Designing a minibinder against a bacterial transcriptional regulator

The target, a bacterial transcriptional regulator or one domain of it: MPLTRAFKETVMARVKSDRQFRHSLLREGVECLLSGDLDAGKLVLRDFIKATVGFSALSKAVKIPEKSLIRMFGPSGNPQAKKLFRVVAFLQRGEGIRFEVKPRKAA

The starting minibinder, 67 residues long: DKKKAIIKINPDKNIIVDAYDKNGKLLERLTTKIDEYFSEPPSEGIRLIIIIAKQLFKDFEVIIIYV

Co-folded model of the target and the binder:
Amino acid sequence: MPLTRAFKETVMARVKSDRQFRHSLLREGVECLLSGDLDAGKLVLRDFIKATVGFSALSKAVKIPEKSLIRMFGPSGNPQAKKLFRVVAFLQRGEGIRFEVKPRKAA
Amino acid sequence: DKKKAIIKINPDKNIIVDAYDKNGKLLERLTTKIDEYFSEPPSEGIRLIIIIAKQLFKDFEVIIIYV
């Protein structure tokens, strides 16, 4: 019998337990940003942060107040580029990965 | 022949993601309400759920149905 589960809880658990999924979610957040979709990108990154490092530890690592980080990645957040990419760089380093950017023709 | 994940977007803001194996057997069902995940605007919540669901079910054919 298939289990009915909450979507959000499944996502958060999968981020913690599945390295490939975790890295693909981080990539998706970055790709949204590169496409100009800040709203989607910041919210995907918010879910990633909450499931991994957490905002308290992130705050200490990137030297940005915790409340500011939470606001930046919330639905109404409009982060400054310098702060946003400082966070993105830290998240990549924490996962031991470096994303490559390859141009593709746009539709 | 392929596994399928069907994302059903209902007018009452319920979203159901049903994952099927290649034989049409339901493997799992994920549910959410847009308000519980995202409050504004509703189109952003739907968009984010679709983005994340596509990553969850990367090996599946993803089909989106607006009910």

The site comprises the target's N-terminal loop, Pro2 to Ala6, and a helical surface where nonpolar Phe7, Val11, Phe21, Leu25, Leu43 and Val44 lie among charged residues. The binder meets it mainly with its third strand, its helix and the loop between them. All structures and binding changes here are computed predictions, not laboratory observations. Each step mutates the best design so far, the incumbent, and is judged against it.

What happens with L30T and T31D in the binder's third strand? The result is a predicted loss. Position 30 stops packing on target Arg5, and backbone hydrogen bonds to target Phe7 and Leu3 disappear, although binder Thr32 gains one to the Phe7 backbone. Poorer strand pairing may be responsible, but neither mutation can be blamed alone.

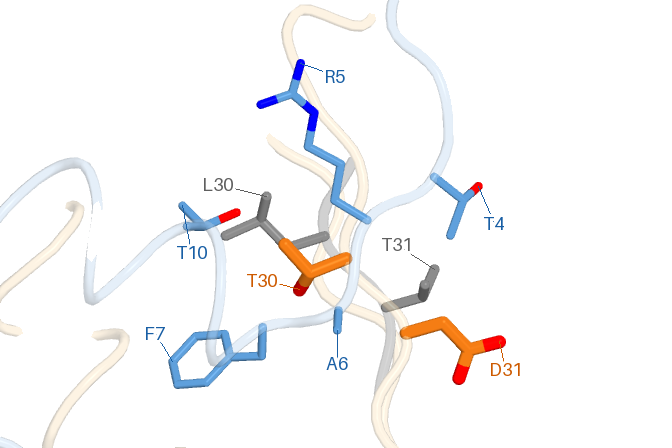
L30T and T31D near target Arg5, Phe7 and Thr10, with old side chains gray, new ones orange and target residues blue. Each close-up shows one of several predicted models, with close polar atoms joined by dashes; the text goes by what most predictions agree on, which may be fewer bonds.

How does L26F, in a binder loop, fare? Predicted binding is essentially unchanged, so the incumbent stays. Leucine only grazes target Pro2, while phenylalanine rests against target Leu3, a contact that seems to add little.

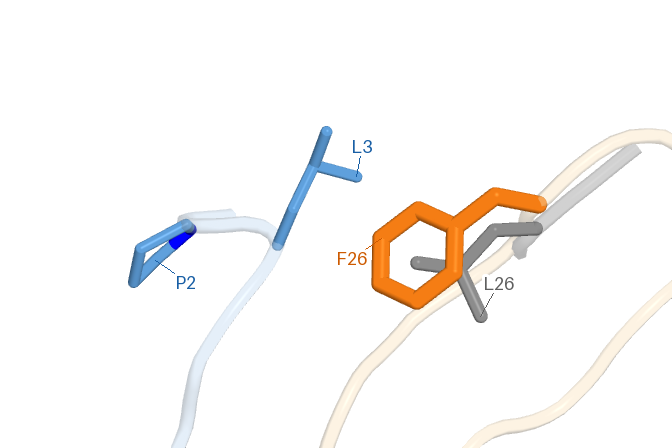
L26F with target Pro2 and Leu3.

What comes of R29H in the strand with E44V in the helix? The prediction is a tie, and neither is kept. Valine packs on target Asp39 and removes a negative charge from beside target Asp37 and Asp39. Histidine still touches target Thr4, but the backbone bond to target Leu3 goes. The effects may cancel, or both may be small.

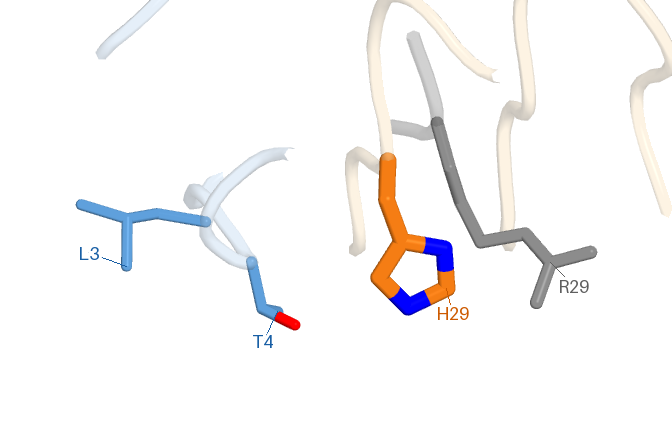
R29H with target Leu3 and Thr4.

What does L30I do alone? It brings a predicted loss. Isoleucine keeps target Phe7 and Thr10 but, like threonine, misses Arg5, and binder Ala53 leaves Phe7. Both replacements branch close to the backbone, suggesting that leucine's shape matters as well as its hydrophobicity.

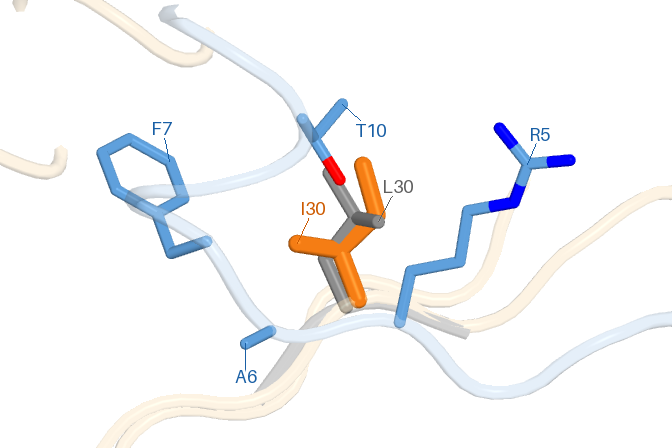
L30I with target Arg5, Phe7 and Thr10.

How about L30K in the strand with L56Y in the helix? The predicted loss is large, and the binder can no longer be placed reliably. The original leucines cover target Arg5, Phe7, Thr10, Arg14 and Phe21. A charge and a bulky polar ring plausibly disrupt that packing, though there are no trustworthy new contacts to examine.

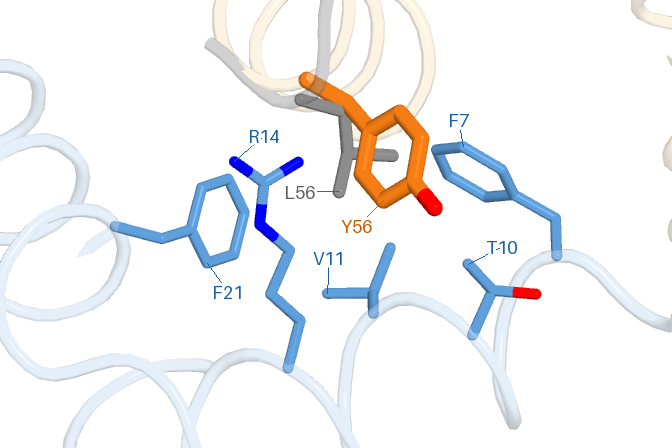
L56Y with target Phe7, Val11, Arg14 and Phe21.

What follows from E44L and I52L, both in the helix? A predicted gain makes this the new incumbent. Binder Leu44 lies against target Asp39 and Leu43, replacing a glutamate close to like charges, while binder Leu52 retains target Phe7 and Val11. Elsewhere, binder Leu56 reaches target Thr10 and binder Lys58 hydrogen-bonds to target Ser24. Trading repulsion for packing is a likely benefit, but the mutations' shares cannot be separated.

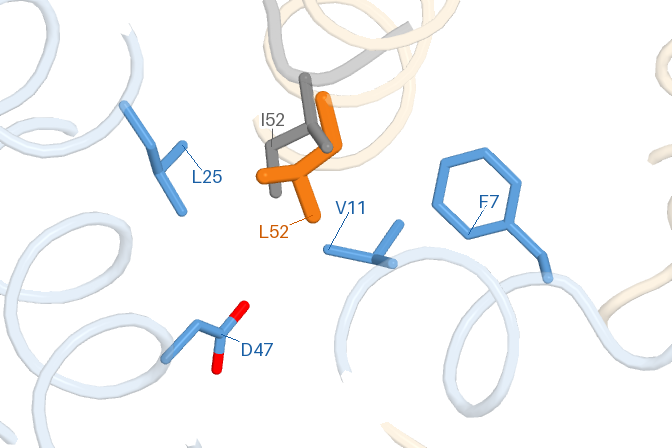
I52L with target Phe7, Val11 and Leu25.

Where does the strand mutation R29W lead? To a predicted loss. The backbone bond to target Arg5 survives, but the bond to Leu3 and the packing on Thr4 do not. Histidine keeps target Thr4 in the earlier tie, so that contact may be the more important one.

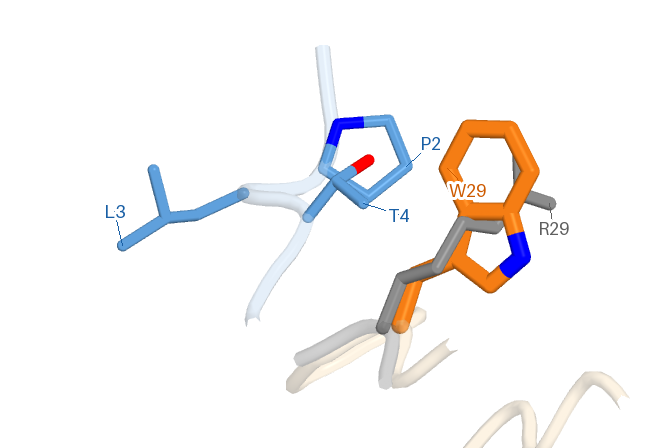
R29W with target Pro2, Leu3 and Thr4.

What is the effect of E28K in the strand plus A53I in the helix? Together they give a large predicted loss. Binder Glu28 forms a salt bridge with target Arg5, whereas lysine sets positive against positive. Isoleucine still meets target Phe7, but binder Val17 loses touch with that ring. Repulsion and crowding could both contribute.

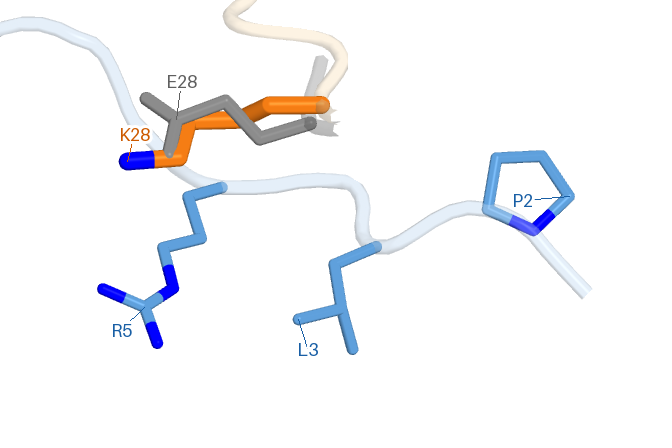
E28K with target Pro2, Leu3 and Arg5.

How do L27V in the strand and I49L in the helix compare with the incumbent? They come out level in the prediction and are dropped. Position 27 still only brushes target Pro2, and position 49 still packs on target Phe7. A new contact between binder Leu26 and target Met1 makes no evident difference.

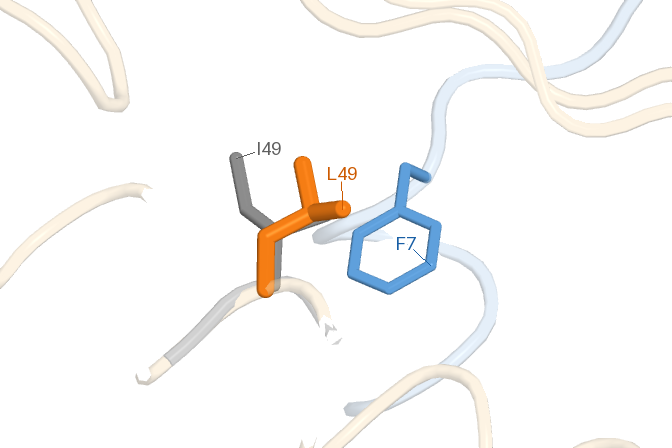
I49L with target Phe7.

What about Y37F in the loop with L48P in the helix? A large predicted loss follows. Either ring at 37 packs on target Lys8, but proline keeps only target Leu43 where leucine also reaches Val44. Hydrogen bonds to target Ser24 vanish too. Proline lacks a backbone NH and may distort the helix, although the missing tyrosine hydroxyl could also matter.

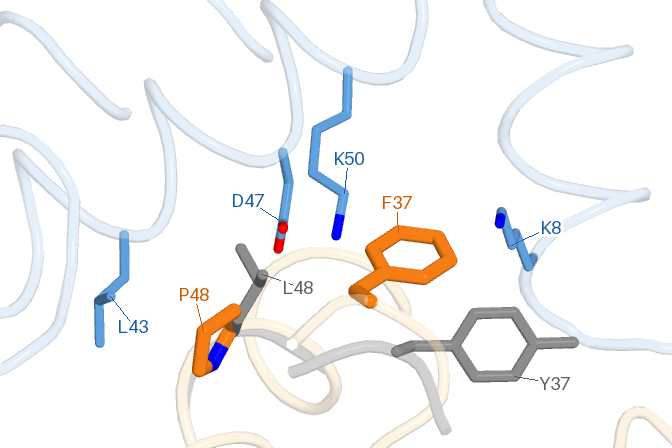
Y37F and L48P near target Lys8, Leu43 and Asp47, with the old binder laid onto the new pose.

How does the helix take R47Y and L48W? The design suffers a large predicted loss. Tyrosine touches target Ala40 in place of arginine's salt bridge to target Asp37. Tryptophan adds target Asp47 to leucine's contacts, but hydrogen bonds to target Ser24 and Glu28 disappear. The lost charge pair and a helix shifted by bulk are both plausible causes.

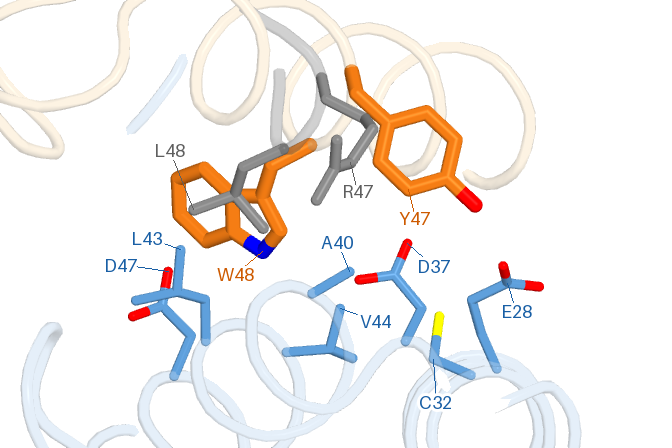
R47Y and L48W with target Asp37, Ala40, Leu43, Val44 and Asp47.

What do Q55L in the helix and K58P in the following loop produce? A predicted gain, and both are carried forward. Glutamine's hydrogen bonds to target Ser24 and Glu28 give way to leucine packing across target Phe21, Ser24, Leu25 and Glu28. Proline gives up lysine's bond to Ser24 and makes no lasting contact. This patch may prefer nonpolar cover, though proline could also help by stiffening the loop.

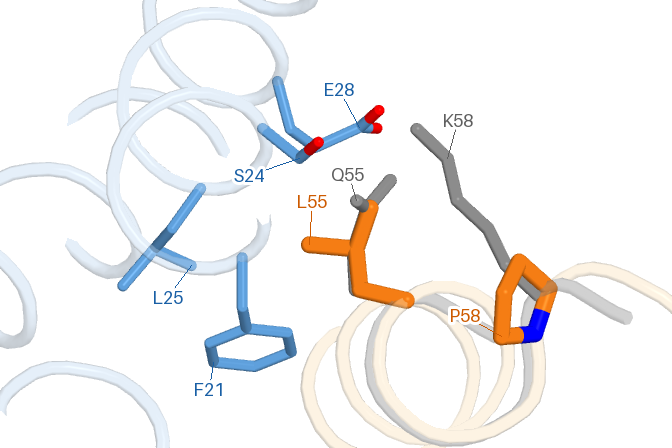
Q55L and K58P with target Phe21, Ser24, Leu25 and Glu28.

What if L55F then puts a ring there? This is a predicted loss. Phenylalanine touches the same target residues as leucine, so the contacts do not explain the result.

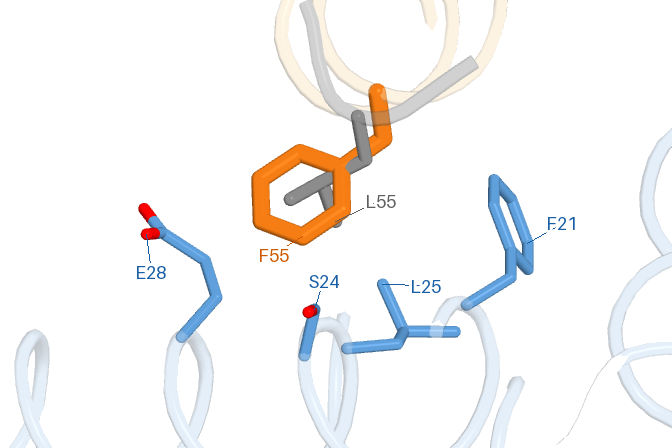
L55F with target Phe21, Ser24, Leu25 and Glu28.

How do S39F in the loop and L56F in the helix perform? The pair yields a predicted loss. Position 39 exchanges packing on target Pro75 for a glancing contact with Arg46. Position 56 gains target Thr10 and a backbone bond to Arg14 but leaves Phe7, and binder Leu55 comes off target Phe21. The larger ring may disturb the fit there, though either mutation could be responsible.

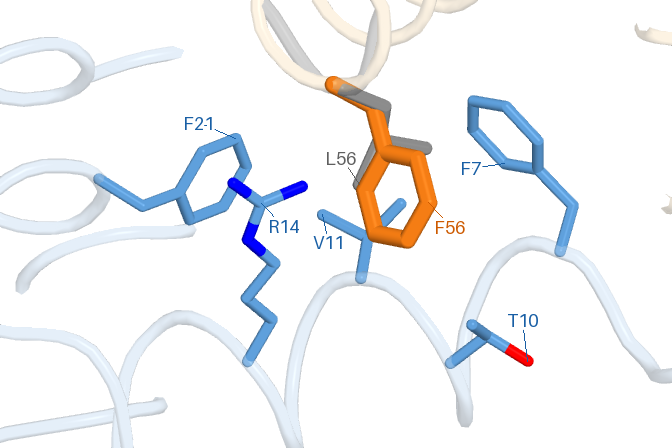
L56F with target Phe7, Thr10, Arg14 and Phe21.

What does E40G do in the binder's loop? It gives a predicted gain and joins the incumbent. Both residues merely skim target Pro75, but binder Phe38 now packs on target Leu43, while binder Ala53 leaves target Phe7. The benefit is probably indirect, perhaps from a freer backbone or less negative charge near an acidic surface.

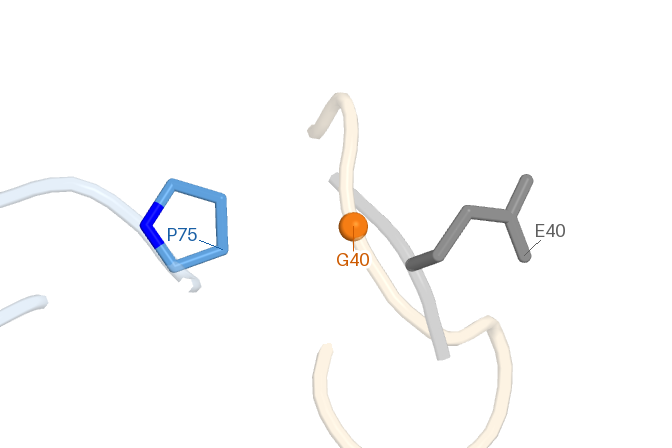
E40G with target Pro75.

What results from L52Y in the helix? The model returns a predicted loss. Tyrosine keeps target Phe7 and Val11, adds Leu25 and Val44, and hydrogen-bonds to Asp47. However, binder Leu48 loses target Val44 and binder Leu56 loses target Arg14, so the ring seems to make its contacts at its neighbors' expense.

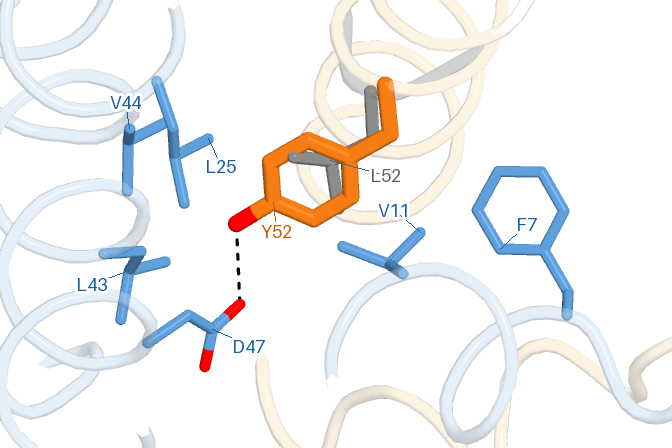
L52Y with target Phe7, Val11, Leu25, Val44 and Asp47.

What of T31V in the strand with D35S in the loop? They amount to a predicted loss. Valine preserves threonine's packing on target Thr4 and backbone bonds to Arg5 and Phe7, and neither residue at 35 holds a steady contact. Binder Tyr37 loses its hydrogen bond to target Asp47 while picking up Phe7 and Arg46. That shift might matter, but the cause is unclear.

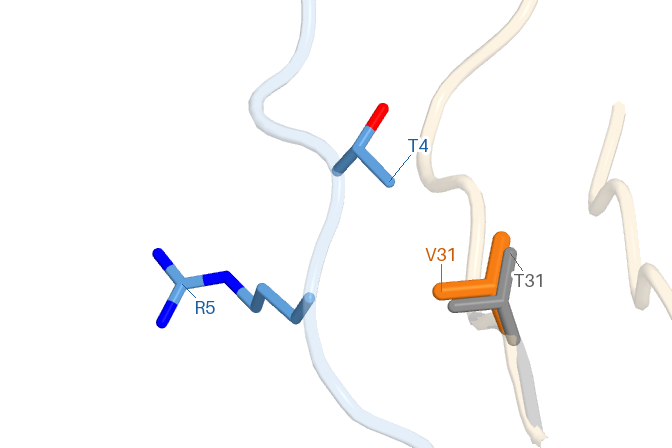
T31V with target Thr4 and Arg5.

The best design carries E40G, E44L, I52L, Q55L and K58P, for a large predicted gain over the start: DKKKAIIKINPDKNIIVDAYDKNGKLLERLTTKIDEYFSGPPSLGIRLIIILAKLLFPDFEVIIIYV

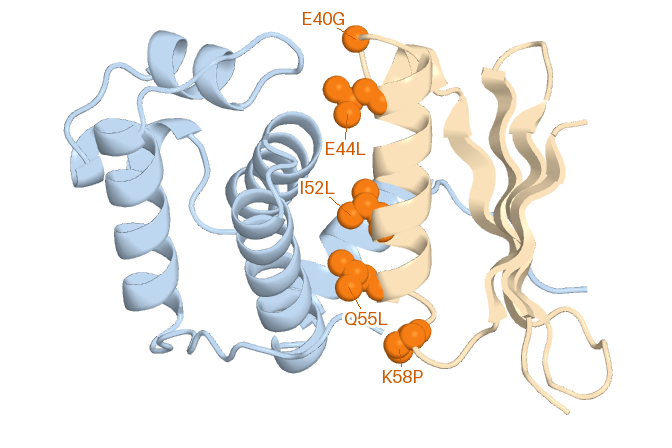
The final complex, with the target pale blue, the binder pale orange and the side chains that differ from the start as orange spheres.

The predictions favor a binder whose strand pairs through positions 29 and 31 with the backbone of target Arg5 and Phe7, and which surrounds that Phe7 ring with Val17, Leu30, Thr32, Ile49, Leu52 and Leu56. Leucine suits binder positions 44 and 48, over target Leu43, and 55 and 56, over target Phe21. Complementary charges flank this packing, with binder Glu28 facing target Arg5 and binder Arg47 facing target Asp37. In the binder's loop, the favored arrangement has Tyr37 and Phe38 on the target and glycine at 40.

The predictions argue against like charges near target Arg5, Asp37 and Asp39, proline within the helix, and replacing binder Leu30. They also disfavor large aromatic side chains, most clearly tryptophan at binder position 29, tyrosine at 52 and phenylalanine at 55, and possibly rings at 47, 48 and 56, which appear only in paired mutations.